Student: How can an antibody cover a helical surface where greasy side chains lie among charged and polar ones? The target is the flagellar secretion chaperone FliS from Thermodesulfobacteriales.

Target sequence: MALATYKQVETTTFTDKGWILLKLYEGLLESVRMATKAILAGNMAEKGRHLTKAIAIVGELNAALDRNLQEELVANLEGLYLFIQQELTWANLKNEVSHLKNVEKVLNILYEAWKEAVKQERKAEKENE

Starting antibody Fv: VH: QVQLQQSGAELVKPGASVKLSCKASGYDFDKDSIYWVKQRPGQGLEWIGEISTSDGETNFNEKFKSKATLTVDKSSSTAYMQLSSLTSEDSAVYYCTRKSQTDYWGQGTLVTVSA VL: DIQMTQSPASLSVSVGETVTITCRASENIGWNLAWYQQKQGKSPQLLVYATTILDDGVPSRFSGSGSGTQYSLKINSLQSEDFGSYYCQHFGGEKFTFGGGTKLEIK

The two are predicted to dock like this:
């Protein structure tokens, strides 16, 4: 997983981009877990709050992709974010936790890959210093 | 962990009805849907329909609306499919599975319709 | 209604070969596409979901790809346990649609 698939903003470093990405994933995972708890507890107001946050974070992740890179990886990430958005929508409409379990499975895979990519990028930076 | 245990094989006569069961364990039965799939010998998979285990709402493939009736019993974590007015075209293996991105399928129930 | 056309219907190959099975949708179906493997006399088993994600325990010689209306399952370096039938499946929020299947046989 390459951090180059996300846009570089002028006010951030590579380290900042990586940490921002990981923080977004962590917040997204937490929102999904809290929505799962809310559904199991029958708390529809909390479910709605947490799913709204999750959908917003996925939207931010999708919007941040650098689509000028016509790479297969960018297309794959865009597709996976579409899948996540669809599952979150179905979880909200159907009040079924299985959709949120699907989201969590995909997010955990992506999150672990990004953690490794950030780790490797920091090692490369230290070696050039 | 997740298991879907289906009832045993059925040998039935044309025109009769049969009720198949699918008992779930290892997950939150009340917060998912169960869907059913038909597979005739040597043929592909056909989606029959689904039932929400939380509220009992059903959604059917139009082909099966008049053939299949889906119910759930929350207290036993069991889904049921009744097939009515059986013909030889109904001879098949019937599978149950969870609705979303299914990791687990039941083992299948063979229904044989024979005079 | 969405139709899923799978090809080839059957394929005879040897162990060690690379196989590609394709699934074409009658319209754009997004990313909610799955692949299942069914061995003779067994229930189907999930291989791939969300177009590209391998289910737990699925060997890395399997890979899914595609977008829009064209999807593929690739099996690199085929093993003897890979013979059986393969199905694509789409869920569009209301209905489940299976492809017609591909029977993978040993040459």

Tutor: It has to bury the hydrophobic groups without leaving polar ones short of partners. Every structure and outcome here comes from prediction, not from a measurement of structure or affinity. Numbering runs sequentially along each chain, and antibody residues are marked heavy or light.

At the start, light W31 lies against target N76, G79 and L80. Light I53 also meets target L80, while light N32 and A50 touch target F83. Salt bridges join heavy K99 to target E96 and light D55 to target K105.

Student: What happens with heavy S100L and light D55E?

Tutor: The pair is predicted to destabilize the complex greatly. Originally, heavy S100 rests on target S98 and light D55 pairs with target K105. The variant has no reliable pose, so its contacts are unknown. Both side chains grow, and either might spoil a close fit.

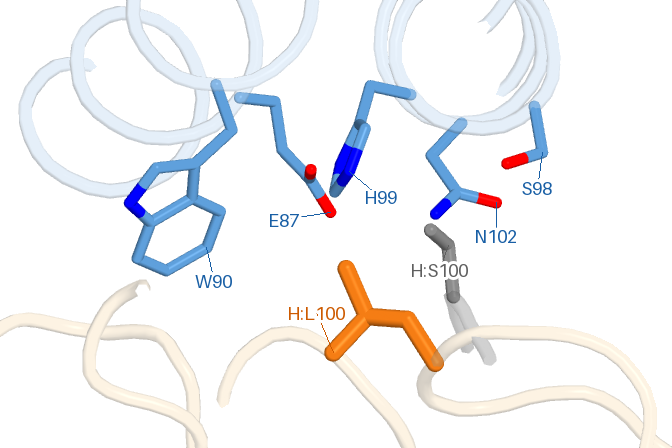
Heavy S100L near target S98, H99 and N102, with the old side chain gray, the new one orange and target residues blue. Here and below, any dashes link polar atoms that lie close in one sampled model; only those that persist from model to model count as bonds in the text.

Student: How about heavy K31E and S100G with light W31N?

Tutor: They are predicted to be very damaging. The original residues touch target L40, target S98 and the patch around target G79, respectively. With all three replaced, the antibody cannot be placed confidently, and no single mutation can take the blame.

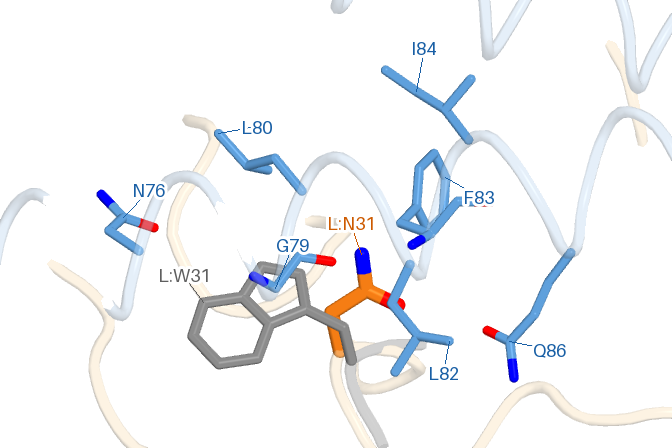
Light W31N, laid onto the earlier design's pose, beside target N76, G79 and L80.

Student: And light I53L alone?

Tutor: A large destabilization is predicted. Light I53, in CDR-L2, sits against target L80, whereas the leucine variant has no dependable pose. These side chains differ only in branching, so shape may matter in this setting, but the contacts do not explain so large an effect.

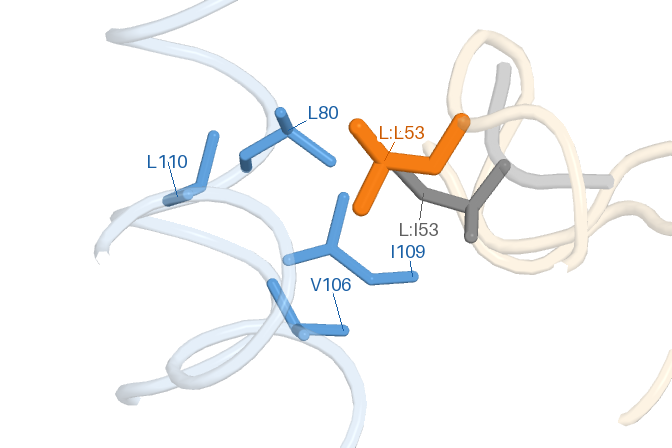
Light I53L with target L80, V106 and I109.

Student: What does light T52I do?

Tutor: It is predicted to stabilize the complex, and this variant becomes the best design so far. The threonine only grazes target N76 and L80, while isoleucine packs against both. Its larger, nonpolar side chain probably covers the target leucine better. Elsewhere, light E94 gains packing and a salt bridge with target K94.

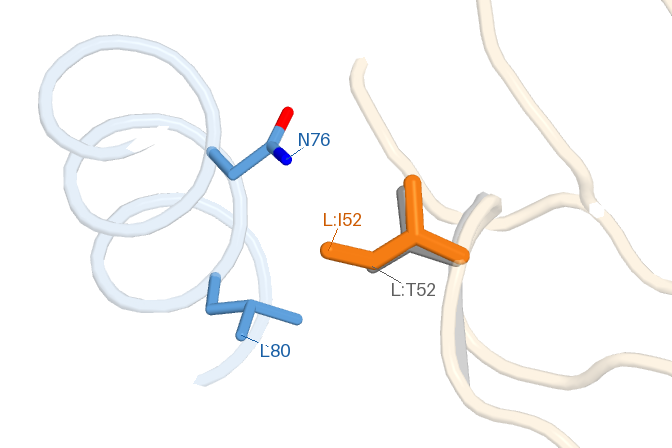
Light T52I beside target N76 and L80.

Student: Suppose that design also takes heavy Y27K, heavy T102F and light I53L.

Tutor: The combination is predicted to be advantageous, and all three carry forward. Heavy position 27 has no lasting target contact before or after. Heavy F102, unlike the threonine, lies against target K101 and K105, whose long carbon chains can suit a ring. Light L53 keeps target L80 and adds target V106 and I109, although some packing is lost elsewhere, including light F91 on target F83.

Light I53L is predicted to be damaging in the starting design, so either its surroundings now suit it or the other mutations outweigh its cost.

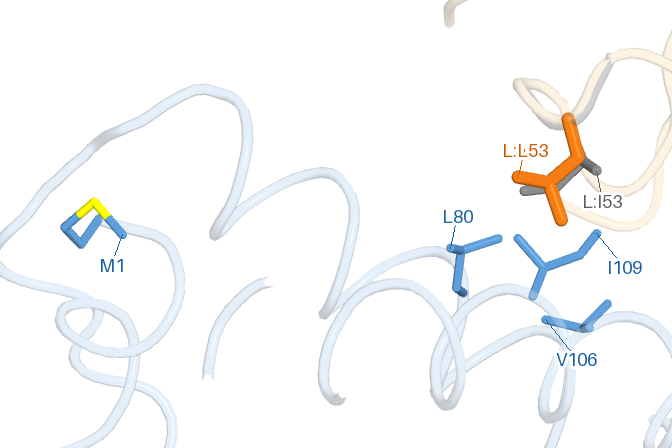
Light I53L among target L80, V106 and I109.

Student: What about light W31R, N32F and Y49R?

Tutor: These are predicted to destabilize the complex severely. Beforehand, light W31 covers the patch around target G79, light N32 touches target F83 and hydrogen-bonds to target E87, and framework residue light Y49 meets target K105 and V106. No trustworthy pose emerges afterward. Two arginines may be poor replacements for aromatic rings on this partly greasy surface.

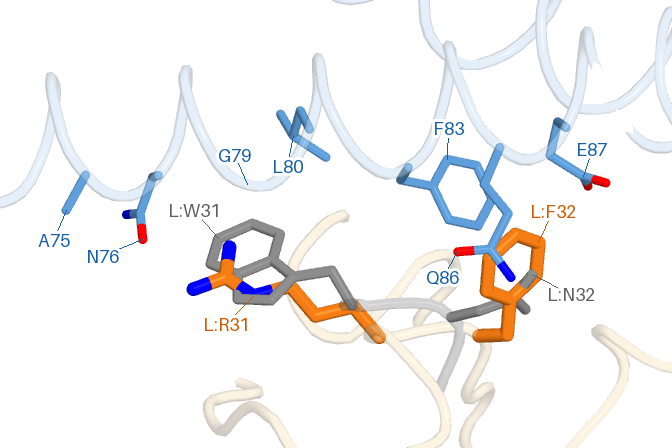
Light W31R and N32F near target G79, L80, F83 and E87.

Student: And light W31N with light N32R?

Tutor: That variant is predicted to be highly damaging. Light R32 keeps target F83, adds target Q86 and forms a salt bridge with target E87. However, light N31 retains only target G79 from the tryptophan's patch, and heavy Q101 loses a backbone hydrogen bond to target N102. A new salt bridge need not improve the interface as a whole.

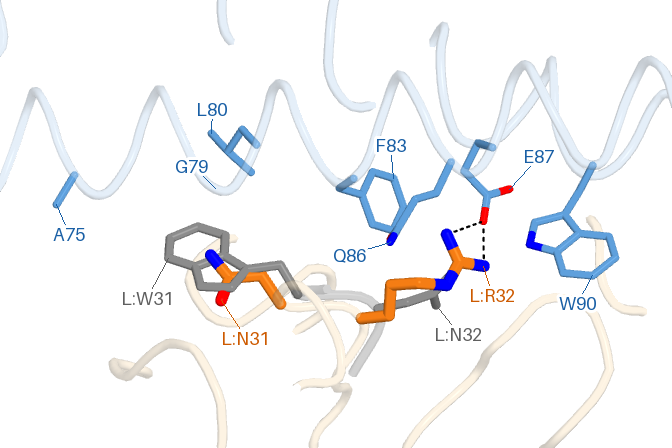
Light N32R and W31N with target G79, F83, Q86 and E87.

Student: How do heavy D32L, light A50P and light G93H fare?

Tutor: The complex is predicted to be far less stable. Light P50 extends from target F83 to target L80 and V106, and light H93 hydrogen-bonds to target E87 and W90 where glycine made little contact. But heavy L32 loses the aspartate's contact with target S98, and heavy F102 leaves target K101 and K105. The light chain's gains may come at the heavy chain's expense.

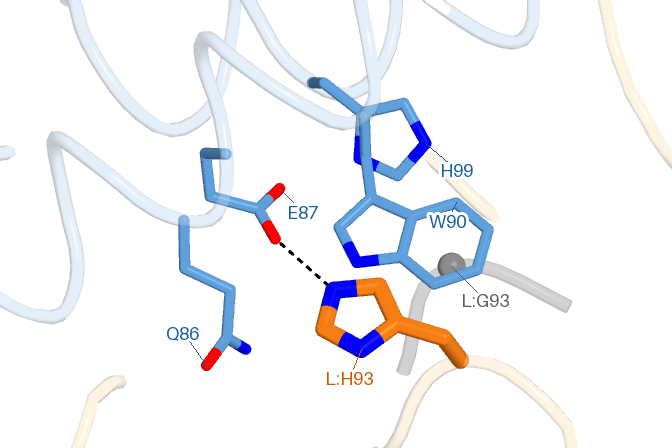
Light G93H beside target Q86, E87, W90 and H99.

Student: What is the effect of light I29V?

Tutor: It is predicted to be tolerated, with essentially no change, and is not carried forward. The isoleucine only brushes target Q86, and the shorter valine makes no steady contact, so there is probably little to lose. Heavy D32 also stops packing against target S98, at no evident cost.

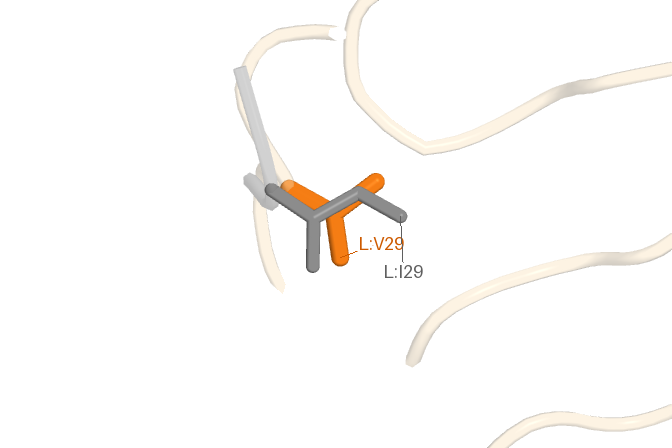
Light I29V, with no target residue close enough to be drawn.

Student: What about light A50L, I52T and G93I?

Tutor: Together they are predicted to be very damaging. Light A50 normally sits against target F83, light I52 covers target N76 and L80, and light G93 skims target W90. The variant cannot be positioned reliably. It undoes the favorable isoleucine at light position 52 and may also crowd two sites that held small residues.

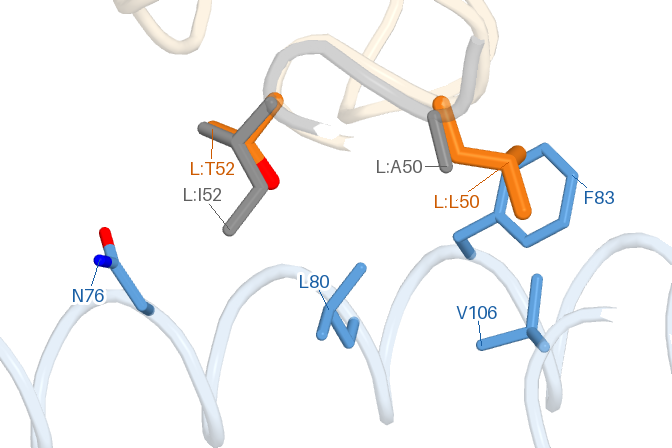
Light A50L and I52T, laid onto the earlier design's pose, near target N76, L80 and F83.

Student: And heavy S52N with light N32M?

Tutor: This pair is predicted to stabilize the complex, and both join the best design so far. Light M32 gives up the asparagine's hydrogen bond to target E87 but packs across target F83, Q86, E87 and W90. Flexible, nonpolar methionine plausibly suits those aromatic neighbors. Heavy N52 just reaches target N95 and E96, where serine had no steady contact.

Heavy S33, K99 and Q101 gain hydrogen bonds to the target, while heavy F102 comes away from target K101 and K105. The two mutations' contributions cannot be separated.

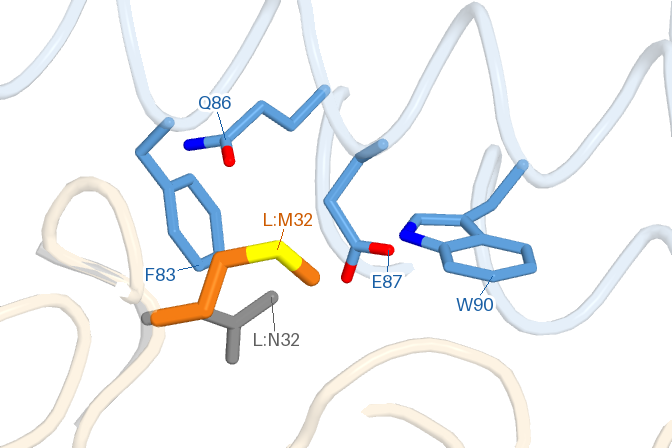
Light N32M among target F83, Q86, E87 and W90.

Student: What follows from light Y49F, G92P and G93D?

Tutor: They are predicted to destabilize the complex. Light F49 trades target K105 for target F83, N102 and V106, and light position 92 stays out of contact. Light D93 reaches further than glycine and hydrogen-bonds to target H99, but brings its negative charge near target E96. That repulsion may contribute, as may the loss of hydrogen bonds from heavy D32 and S33 to target S98.

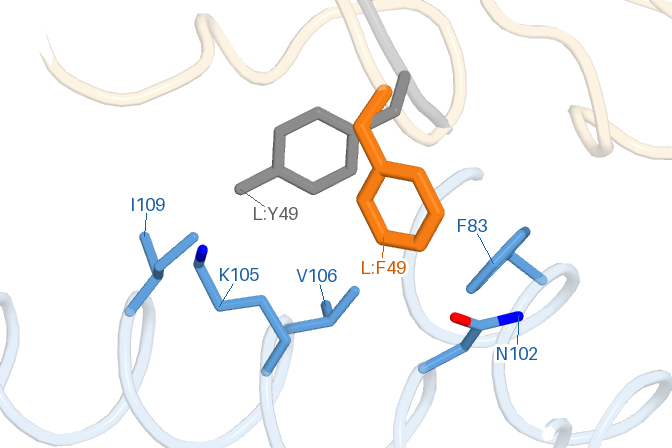
Light Y49F with target F83, N102, K105 and V106.

Student: What does light W31N do by itself?

Tutor: The mutation is predicted to be damaging. Tryptophan spreads over target N76, G79 and L80, whereas asparagine only grazes target G79 and F83. Glycine leaves an open patch on a helix, which a broad ring probably fills better than a small amide can.

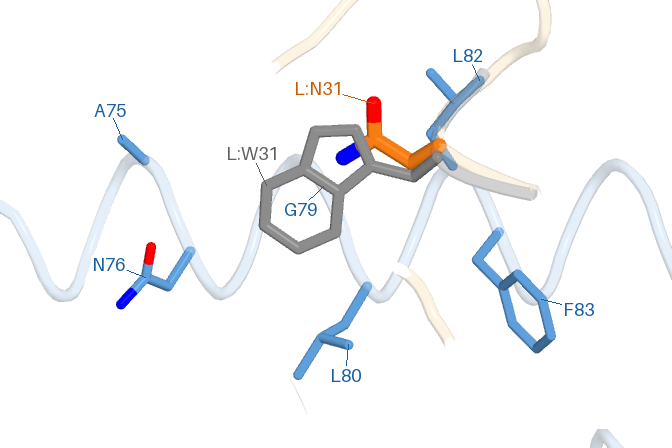
Light W31N beside target N76, G79, L80 and F83.

Student: How about heavy D32Q with light G93R and E94N?

Tutor: Strong destabilization is predicted. Light R93 packs against target W90, which glycine hardly reached, but heavy Q32 loses the hydrogen bond to target S98. Light N94 gives up the glutamate's packing on target W90 and its salt bridge to target K94. Neutralizing two acids that had polar partners is a plausible cause.

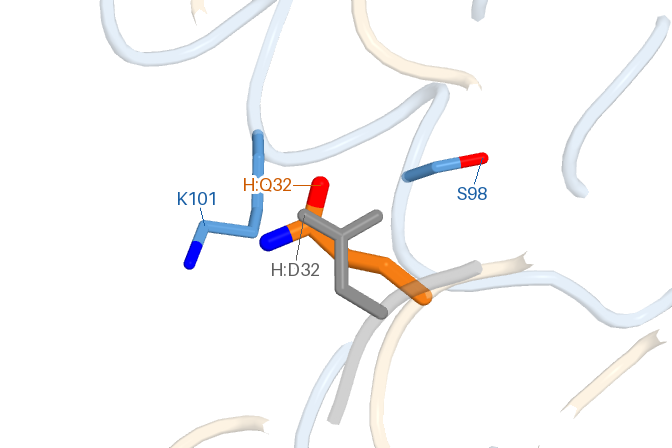
Heavy D32Q near target S98 and K101.

Student: And light W31N combined with light F91M?

Tutor: Relative to the best design so far, this is predicted to be damaging. Light M91 packs against target F83, where the phenylalanine only skimmed target E87 and N102. Yet light N31 again leaves the tryptophan's patch mostly uncovered, and hydrogen bonds to target H99 and K105 disappear. The new packing apparently does not compensate.

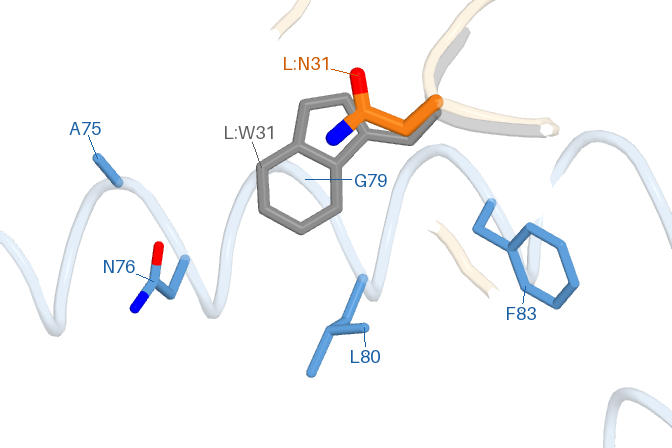
Light W31N with target N76, G79, L80 and F83.

Student: What happens with light G30A, Y49P and I52D?

Tutor: They are predicted to destabilize the complex greatly. Before the change, light G30 makes a backbone hydrogen bond with target Q86, light Y49 touches target K105, and light I52 covers target N76 and L80. The new pose is too uncertain to read. Proline could distort the framework, and aspartate would put a charge against the target leucine.

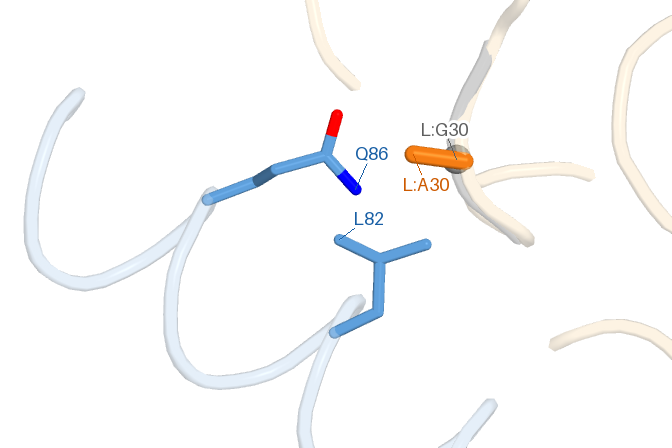
Light G30A, laid onto the earlier design's pose, near target L82 and Q86.

Student: What about light G92Y?

Tutor: It is predicted to be severely damaging. This CDR-L3 glycine has no steady target contact, and tyrosine merely brushes target Q86. The main changes lie elsewhere: heavy K99 loses its salt bridge to target E96 and hydrogen bond to target H99, and heavy S33 loses its bond to target S98. Heavy S100 and Q101 gain contacts with target N102, suggesting that the added bulk shifts how the antibody sits.

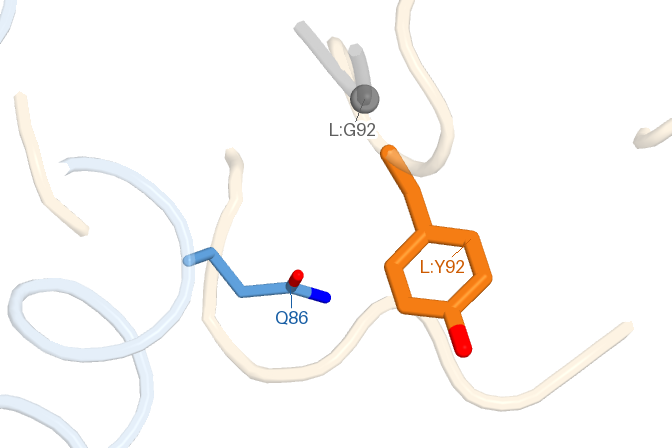
Light G92Y near target Q86, with the old binder laid onto the new pose.

Student: Which design comes out best overall?

Tutor: The one carrying heavy Y27K, S52N and T102F with light N32M, T52I and I53L. It is predicted to form a far more stable complex than the starting design, and its interface is modelled with confidence.

Final sequences: VH: QVQLQQSGAELVKPGASVKLSCKASGKDFDKDSIYWVKQRPGQGLEWIGEINTSDGETNFNEKFKSKATLTVDKSSSTAYMQLSSLTSEDSAVYYCTRKSQFDYWGQGTLVTVSA VL: DIQMTQSPASLSVSVGETVTITCRASENIGWMLAWYQQKQGKSPQLLVYATILLDDGVPSRFSGSGSGTQYSLKINSLQSEDFGSYYCQHFGGEKFTFGGGTKLEIK

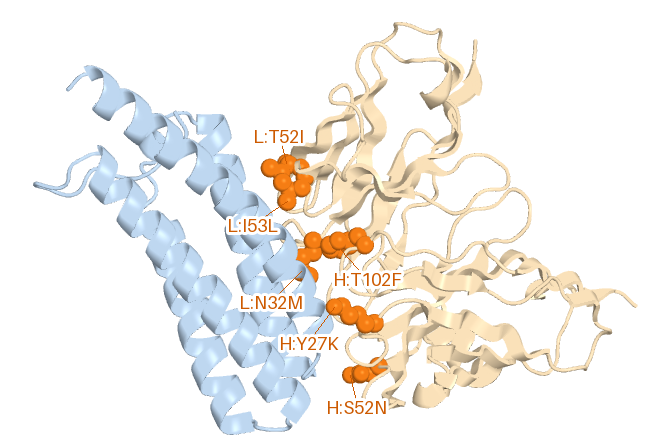
The whole final complex, with the target pale blue, the binder pale orange and side chains that differ from the start as orange spheres.

Student: So what does this target want from a binder?

Tutor: The predictions favor hydrophobic cover from the light chain. The clearest cases, each isolated by a single mutation, are a broad ring at light W31 over target N76, G79 and L80, and a nonpolar side chain at light I52 beside it. Light M32 across target F83 and W90, and light L53 against target L80 and V106, are favored only as parts of combinations.

Around that patch, the favored design supplies polar partners: acidic light E94 for target K94, basic heavy K99 for target E96 and H99, hydrogen bonds from heavy D32 and S33 to target S98, and backbone bonds between heavy Q101 and target N102 and K105.

The predictions argue against a small amide at light position 31 and a bulky ring at light position 92. With less certainty, since those mutations come in groups, they also disfavor replacing light G93, Y49 or A50, changing heavy S100, or neutralizing the contacting acids. Above all, they favor adding packing only where both chains can keep their hold on the target.